Side-chain swaps in a minibinder against NapF

The binder covered a surface of short helices and loops on the ferredoxin-type protein NapF from Alphaproteobacteria, where aromatic and aliphatic side chains lay among polar and charged ones. All structures and binding outcomes here came from computation, and none was measured.

Target sequence: MSSAPKLTSRRAFFSGLRGLPADAGETHTPNIIRPPWSWGFEDHCTACGDCIPACPENIIKAGPDGHPEIDFAKGECTFCDACADACNEPVFDRSAPAPWHLDVSVSSKCFAENGVYCRSCGDVCPESAIRIIPQLGGRARVLIGDDLCTGCGACFSACPVDAISIKPATEIAHG

Starting binder, 77 residues: NNNSPYMIRIRILRKKGKRVVEVYFKFPNKEEGLEMLRLVLSRLGLSHLDPEEVVRRRRVIAIAEDGDEITLEIEVQ

Co-folded model of the target and the binder:
């Protein structure tokens, strides 16, 4: 049964760090993306919601507990700083060189990798980070250059079949 | 041969997007082409549309299950 997932219990777990587990033995840690440059989110966000209406692309939504979440299904981030400008807490560090660390990947749903001609994600990428490499049988391999990708989400909203996954980067070393 | 007798080209415009998405697929026959179109429609949230009617009309404006307005433009080559 797909219940609306609560915003990760991670914050509730930390706030009550008394050795008490979350209600269920199996808790899903959602891949929640916070606004760009919100490097102080964990320590300073008050869930006031002011950044949500400030986003001109309308991609910031309130999670179950009021904390902001990025929803790339609604559009892309243009890195305009409107969310940071609306915030009255030291959540945003715009002097940081990166807005976030996101992993962007392509799943087996991809039309191009299944022999249906499609270049939508490559055509919209402002950094030209996506390479669509011809393969045998009219298929293609879609590769995303980690060193060029800003995580803006343009490719996510351009993909007709939700083959693009964008999530916070959790691993630095490759095993 | 760069022109298959039965190729379906689809232009997709969603209301929330500023983007037009174009996909192409080629098939040896109409039946297989329609089955792929049915899959495409389902993934767009338009499973209520009849693929044969969509091809026949060539241009369809529909409301997806999530409420988005989607314009489909179909070209059969």

The starting binder laid its second strand against target V116, Y117 and C118, while its first helix reached target K109, F111, V116 and V161. It served as the initial running best. Each design was built from the running best and compared with it, and all swaps refer to binder positions.

Design 1. K16→Q/Y24→M/L44→I was predicted to be deleterious. Y24, on the second strand, had packed against target Y117 and shared a backbone hydrogen bond with it, whereas loop residue K16 and helix residue L44 only grazed target A73 and P160, respectively. The variant could not be placed confidently, leaving the responsible swap unknown.

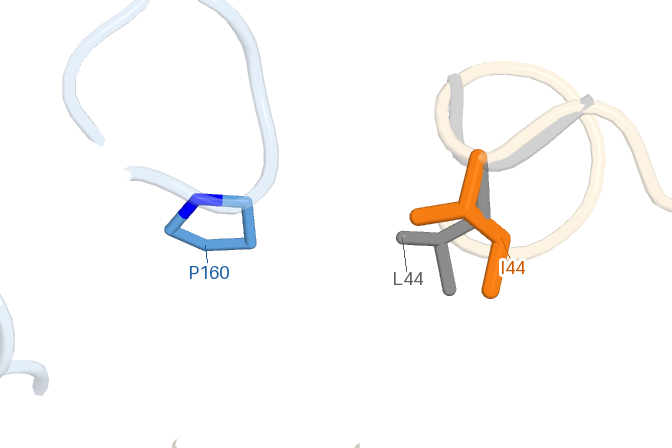
L44→I on the earlier pose beside target P160, with the old side chain gray, the new one orange and target residues blue. Each close-up shows one of several predicted models, with close polar atoms joined by dashes; the text follows the consensus of the predictions, so the two can differ.

Design 2. With K18→L/E22→Q/R43→D, predicted affinity decreased. K18 had no persistent contact and E22 only brushed the target, but helix residue R43 had hydrogen-bonded to the backbone of target K109 and packed on V161. A short, acidic aspartate could hardly do either, although no reliable pose emerged to confirm this.

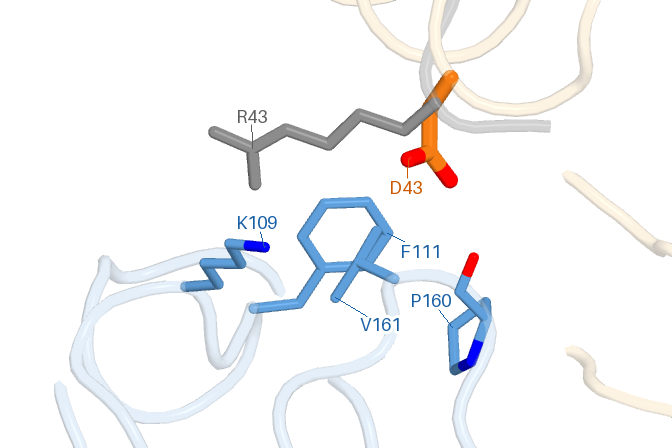
R43→D on the earlier pose, with target K109, F111, P160 and V161.

Design 3. Y24→N/R43→E/L44→F was expected to reduce affinity. It removed the ring lying against target Y117, reversed the charge near target K109 and enlarged the side chain beside target P160. The binding mode became uncertain, and the effects could not be separated.

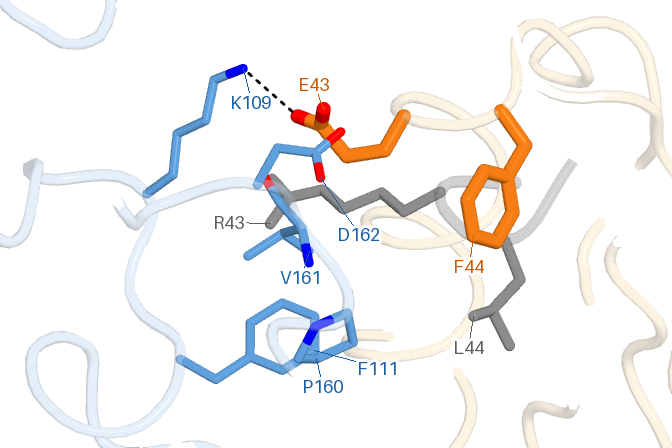
R43→E/L44→F near target K109, F111, P160, V161 and D162.

Design 4. For K16→I/V21→L/F25→W, the prediction was a decrease in affinity. On the second strand, V21 had rested on target S120 and P160, and F25 on target V116. Larger side chains may have crowded these sites, but no dependable complex was obtained.

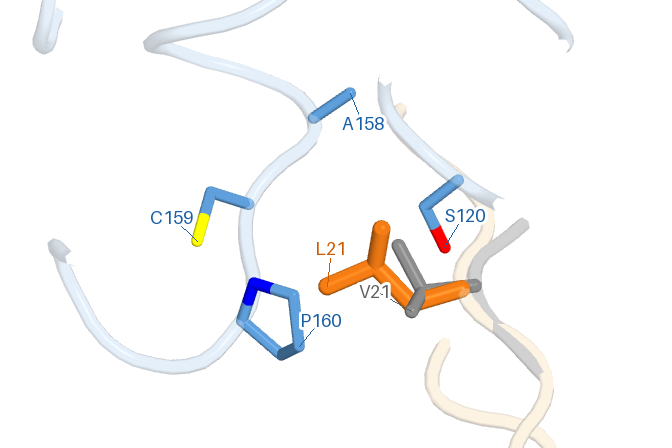
V21→L on the earlier pose, with target S120, A158, C159 and P160.

Design 5. R19→V/V23→Y/Y24→V was predicted to be deleterious. Loop residue R19 had touched target A158, V23 had fitted against target F111, V116 and C118, and Y24 against Y117. Exchanging small and large side chains along the strand may have spoiled that fit, though the variant's placement was unresolved.

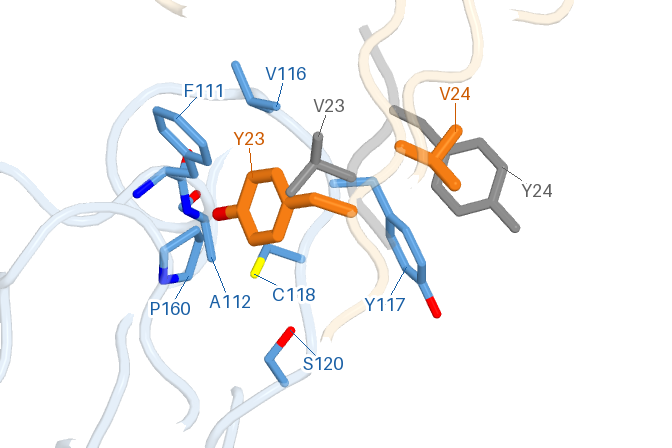
V23→Y/Y24→V on the earlier pose, with target F111, V116, Y117 and their neighbors.

Design 6. K18→D/V21→L/R43→Y lowered predicted affinity. Leucine again added bulk by target S120 and P160, while a rigid ring replaced the flexible arginine that had reached the backbone of target K109. No pose was trustworthy, and the starting binder remained the running best.

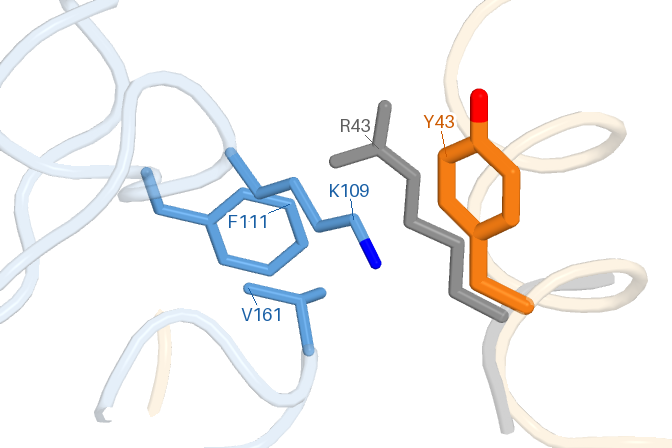
R43→Y on the earlier pose, with target K109, F111 and V161.

Design 7. R43→L was expected to enhance affinity and was carried forward. Leucine gave up the hydrogen bond to target K109 and the contact with V161, packing instead on K109, F111 and N114. The binder shifted, bringing I12 onto target F111 and L39 and V40 onto target V116, while V23 left F111 and Y24 lost its packing on Y117. This isolated swap suggested that a compact nonpolar side chain suited the surface around F111 better than a long charged one.

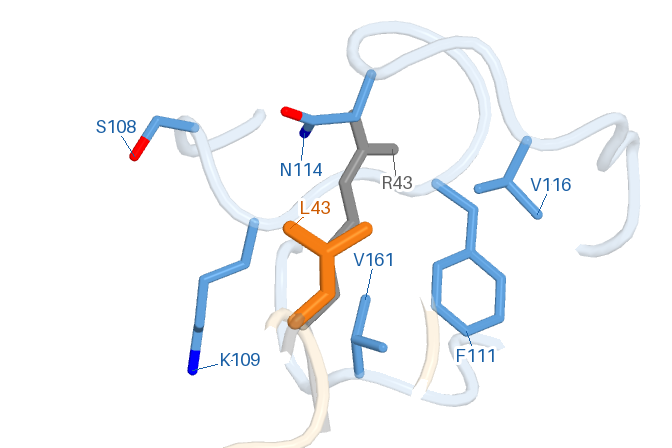
R43→L with the old binder laid onto the new pose, near target K109, F111 and N114.

Design 8. Predicted affinity fell sharply with L43→F/L44→V. In the running best, both helix leucines lay against target F111, with L44 also touching target V161. Enlarging one and shortening the other plausibly disrupted their joint fit, and no convincing pose remained.

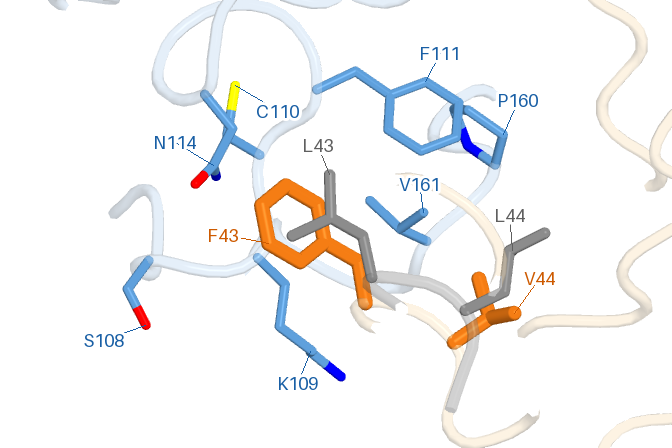
L43→F/L44→V on the earlier pose, with target K109, F111, N114 and V161.

Design 9. F25→Y/L43→E/L44→A was predicted to be strongly deleterious. It added a hydroxyl to the ring on target V116, put a charge beside target F111 and trimmed away most of the side chain covering F111 and V161. Each swap could have eroded hydrophobic packing, but the complex was too uncertain to tell.

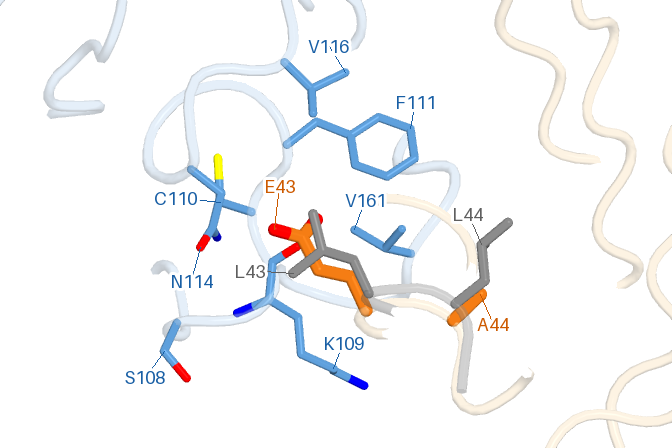
L43→E/L44→A on the earlier pose, with target K109, F111, V116 and V161.

Design 10. K26→I/V40→I increased predicted affinity and became the running best. Strand position 26 made no lasting target contact before or after, while I40 kept valine's partners, target F111 and V116, with a slightly larger side chain. The pose adjusted so that V21 met target A158, V23 met P160 and F25 met F111. Neither swap could be credited alone.

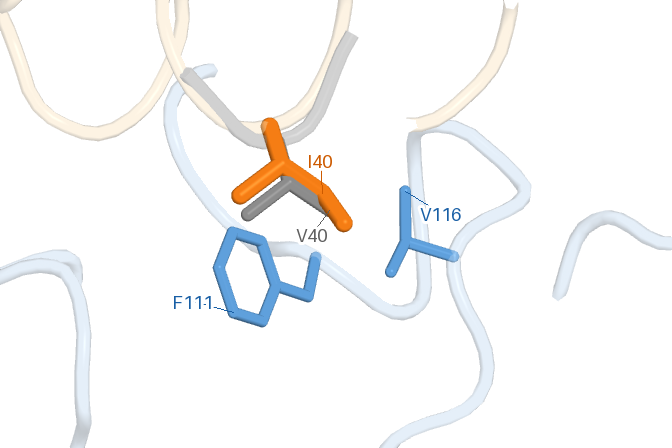
V40→I beside target F111 and V116.

Design 11. R14→I/K16→F/R19→H was expected to reduce affinity greatly. In the running best, R14 on the first strand and K16 in the following loop formed salt bridges with target D162 and hydrogen bonds to the nearby target backbone. R19 paired with target E76 and hydrogen-bonded to S157. Stripping these positive charges probably dismantled the polar network, though no confident model showed it.

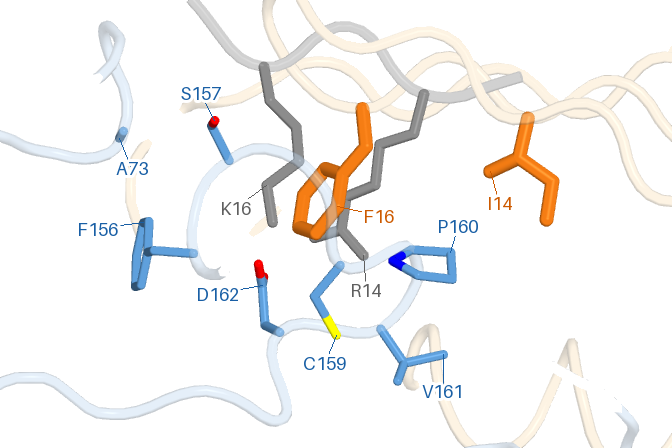
K16→F/R14→I on the earlier pose, with target F156, S157, C159, P160 and D162.

Design 12. V23→Y/M36→L brought a decrease in predicted affinity. Position 23 moved from target P160 to F111, and the shorter L36 on the helix scarcely reached target V116, on which methionine had packed. As the binder shifted, R19 lost its salt bridge to target E76, V21 left A158 and F25 left F111. The new aromatic contact apparently did not compensate.

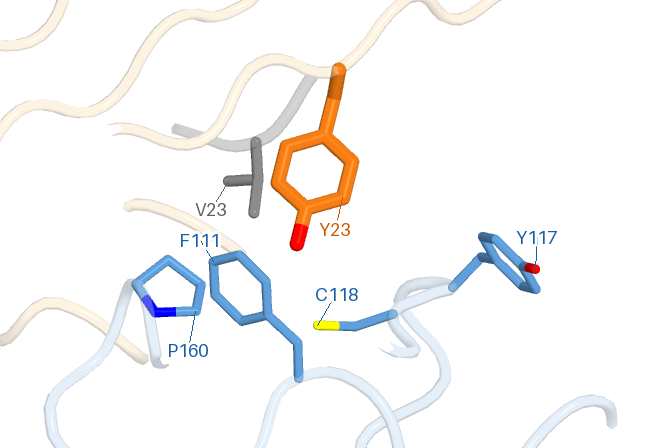
V23→Y with the old binder laid onto the new pose, near target F111, Y117, C118 and P160.

Design 13. G17→S/R19→K/L43→F was predicted to be deleterious. Loop residue S17 gained packing on target K74, and F43 retained leucine's partners while adding target V161. K19 kept the salt bridge to target E76 but lost arginine's contacts with S157. In the shifted pose, I12 traded target F111 for P160, and R14 gained hydrogen bonds to the target backbone. The mixed gains and losses did not clearly explain the result.

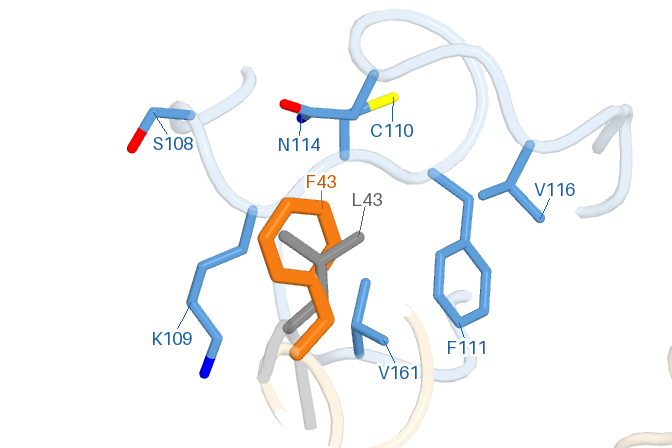
L43→F with target K109, F111, N114 and V161.

Design 14. A large drop in predicted affinity followed K16→M/M36→I/I40→K. Methionine could not reproduce lysine's salt bridge to target D162, isoleucine shortened the reach toward target V116, and K40 brought a charge to the nonpolar site at F111 and V116. Any of these might have contributed, as the pose was no longer well defined.

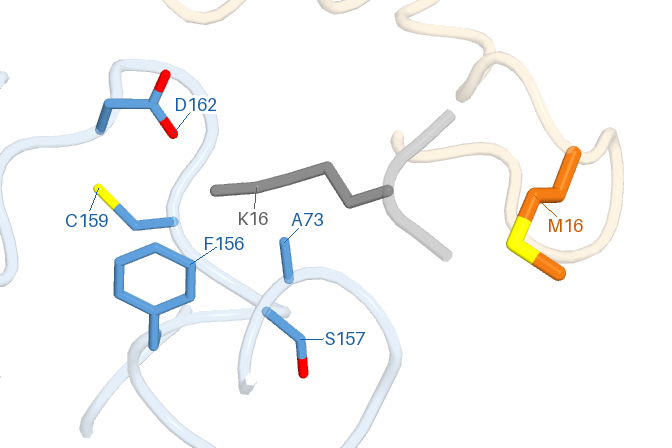
K16→M on the earlier pose, with target A73, F156, S157, C159 and D162.

Design 15. R14→Y/L39→V was expected to reduce affinity. Y14 still hydrogen-bonded to the backbone of target P160, but merely packed on D162 where arginine had formed a salt bridge. On the helix, V39 only skimmed target N114 and V116, losing leucine's packing on V116. These losses seemingly outweighed a new contact between I12 and target P160 in the shifted pose.

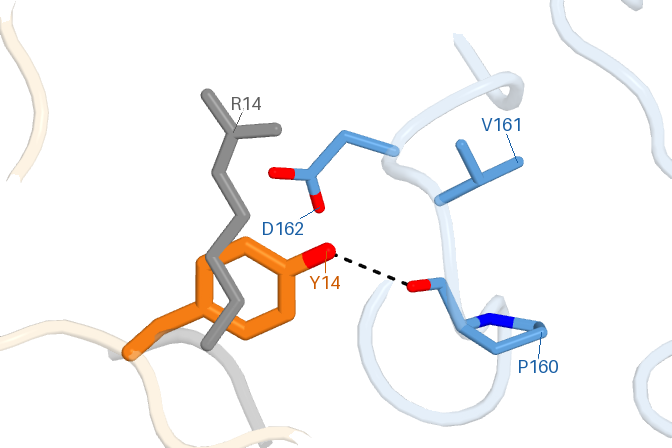
R14→Y with the old binder laid onto the new pose, near target P160, V161 and D162.

Design 16. R14→K/G17→S/I40→V was predicted to be beneficial, and all three swaps were kept. K14 preserved the salt bridge to target D162, moved its hydrogen bond from the backbone of P160 to that of C159, and packed on S157. Where glycine had grazed target A73, S17 formed a backbone hydrogen bond with it and packed on K74. The restored V40 still covered target F111 and V116. With the pose shifted, K16 paired with target D71, I12 moved to P160, and I10 reached F111 as F25 left it. Better polar anchoring was a plausible cause, although no swap was isolated.

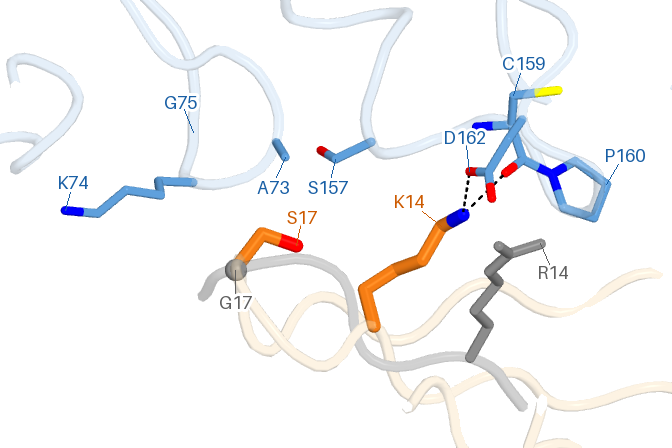
R14→K/G17→S with target A73, K74, S157, C159 and D162.

Design 17. With V20→P/F27→K/I61→R, predicted affinity increased, giving a new running best. These positions, in the loop, second strand and third strand, had no steady target contact before or after. Elsewhere, I12 replaced I10 on target F111, and K14 turned from target S157 and C159 to P160. The contacts did not explain the gain, which may have arisen indirectly through the binder's own conformation.

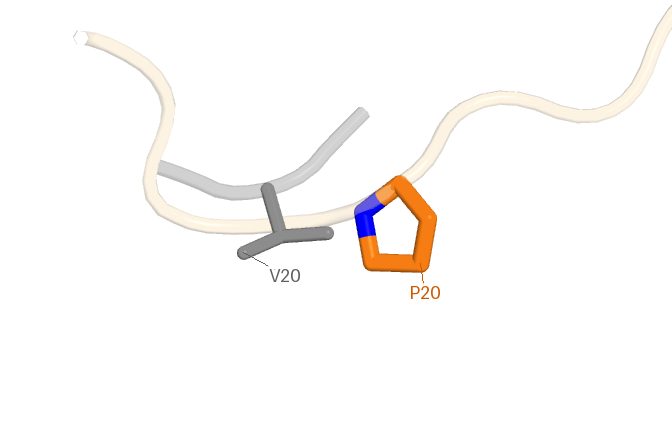
V20→P, with no target residue close enough to be drawn.

Design 18. K14→Y/Y24→I was expected to reduce affinity markedly. Both positions disengaged, removing the hydrogen bond and packing at target P160, the salt bridge from position 14 to D162, and the backbone pairing and packing with Y117. The binder shifted, and I12, V21 and V23 lost target F111, S120 and V116, respectively. New contacts, including a salt bridge from K15 to target D162, apparently could not replace these anchors.

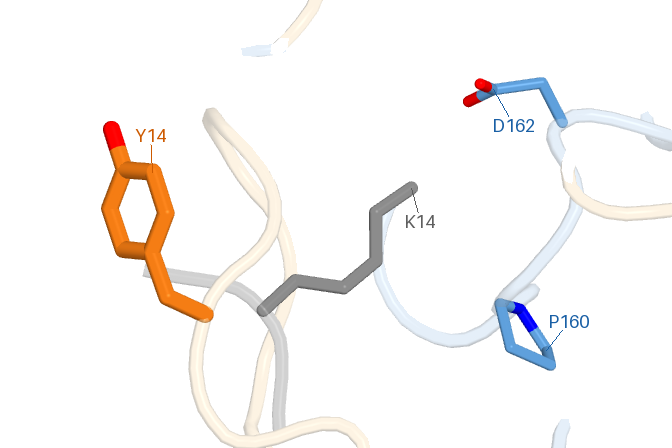
K14→Y near target P160 and D162.

Design 17 was the best overall, with a confidently modelled interface and much higher predicted affinity than the start. It carried R14→K/G17→S/V20→P/K26→I/F27→K/R43→L/I61→R.

Final binder: NNNSPYMIRIRILKKKSKRPVEVYFIKPNKEEGLEMLRLVLSLLGLSHLDPEEVVRRRRVRAIAEDGDEITLEIEVQ

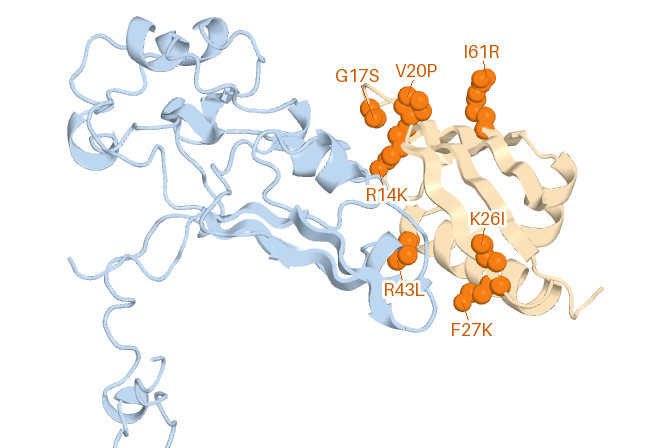
The whole final complex, with the target pale blue, the binder pale orange and side chains differing from the start as orange spheres.

The predictions favored a hydrophobic cover over target F111 and V116, supplied by binder I12, V23, F25, M36, V40, L43 and L44, with L39 against target N114. Leucine at 43 had the clearest support, because that swap was tested alone, and position 40 accepted valine or isoleucine. Along the second strand, the favored designs kept small valines at 21 and 23, with Y24 paired to target Y117. At the polar edge, they held lysine or arginine at 14 facing target D162 and retained K16 and R19.

The predictions argued against charge at 40 or 43, aromatic rings at 14, 23 or 43, shorter side chains at 36, 39 or 44, and replacement of Y24, although most of this evidence came from combined swaps. Binder D66 remained close to the like-charged target D162, a possible repulsion that no design tested.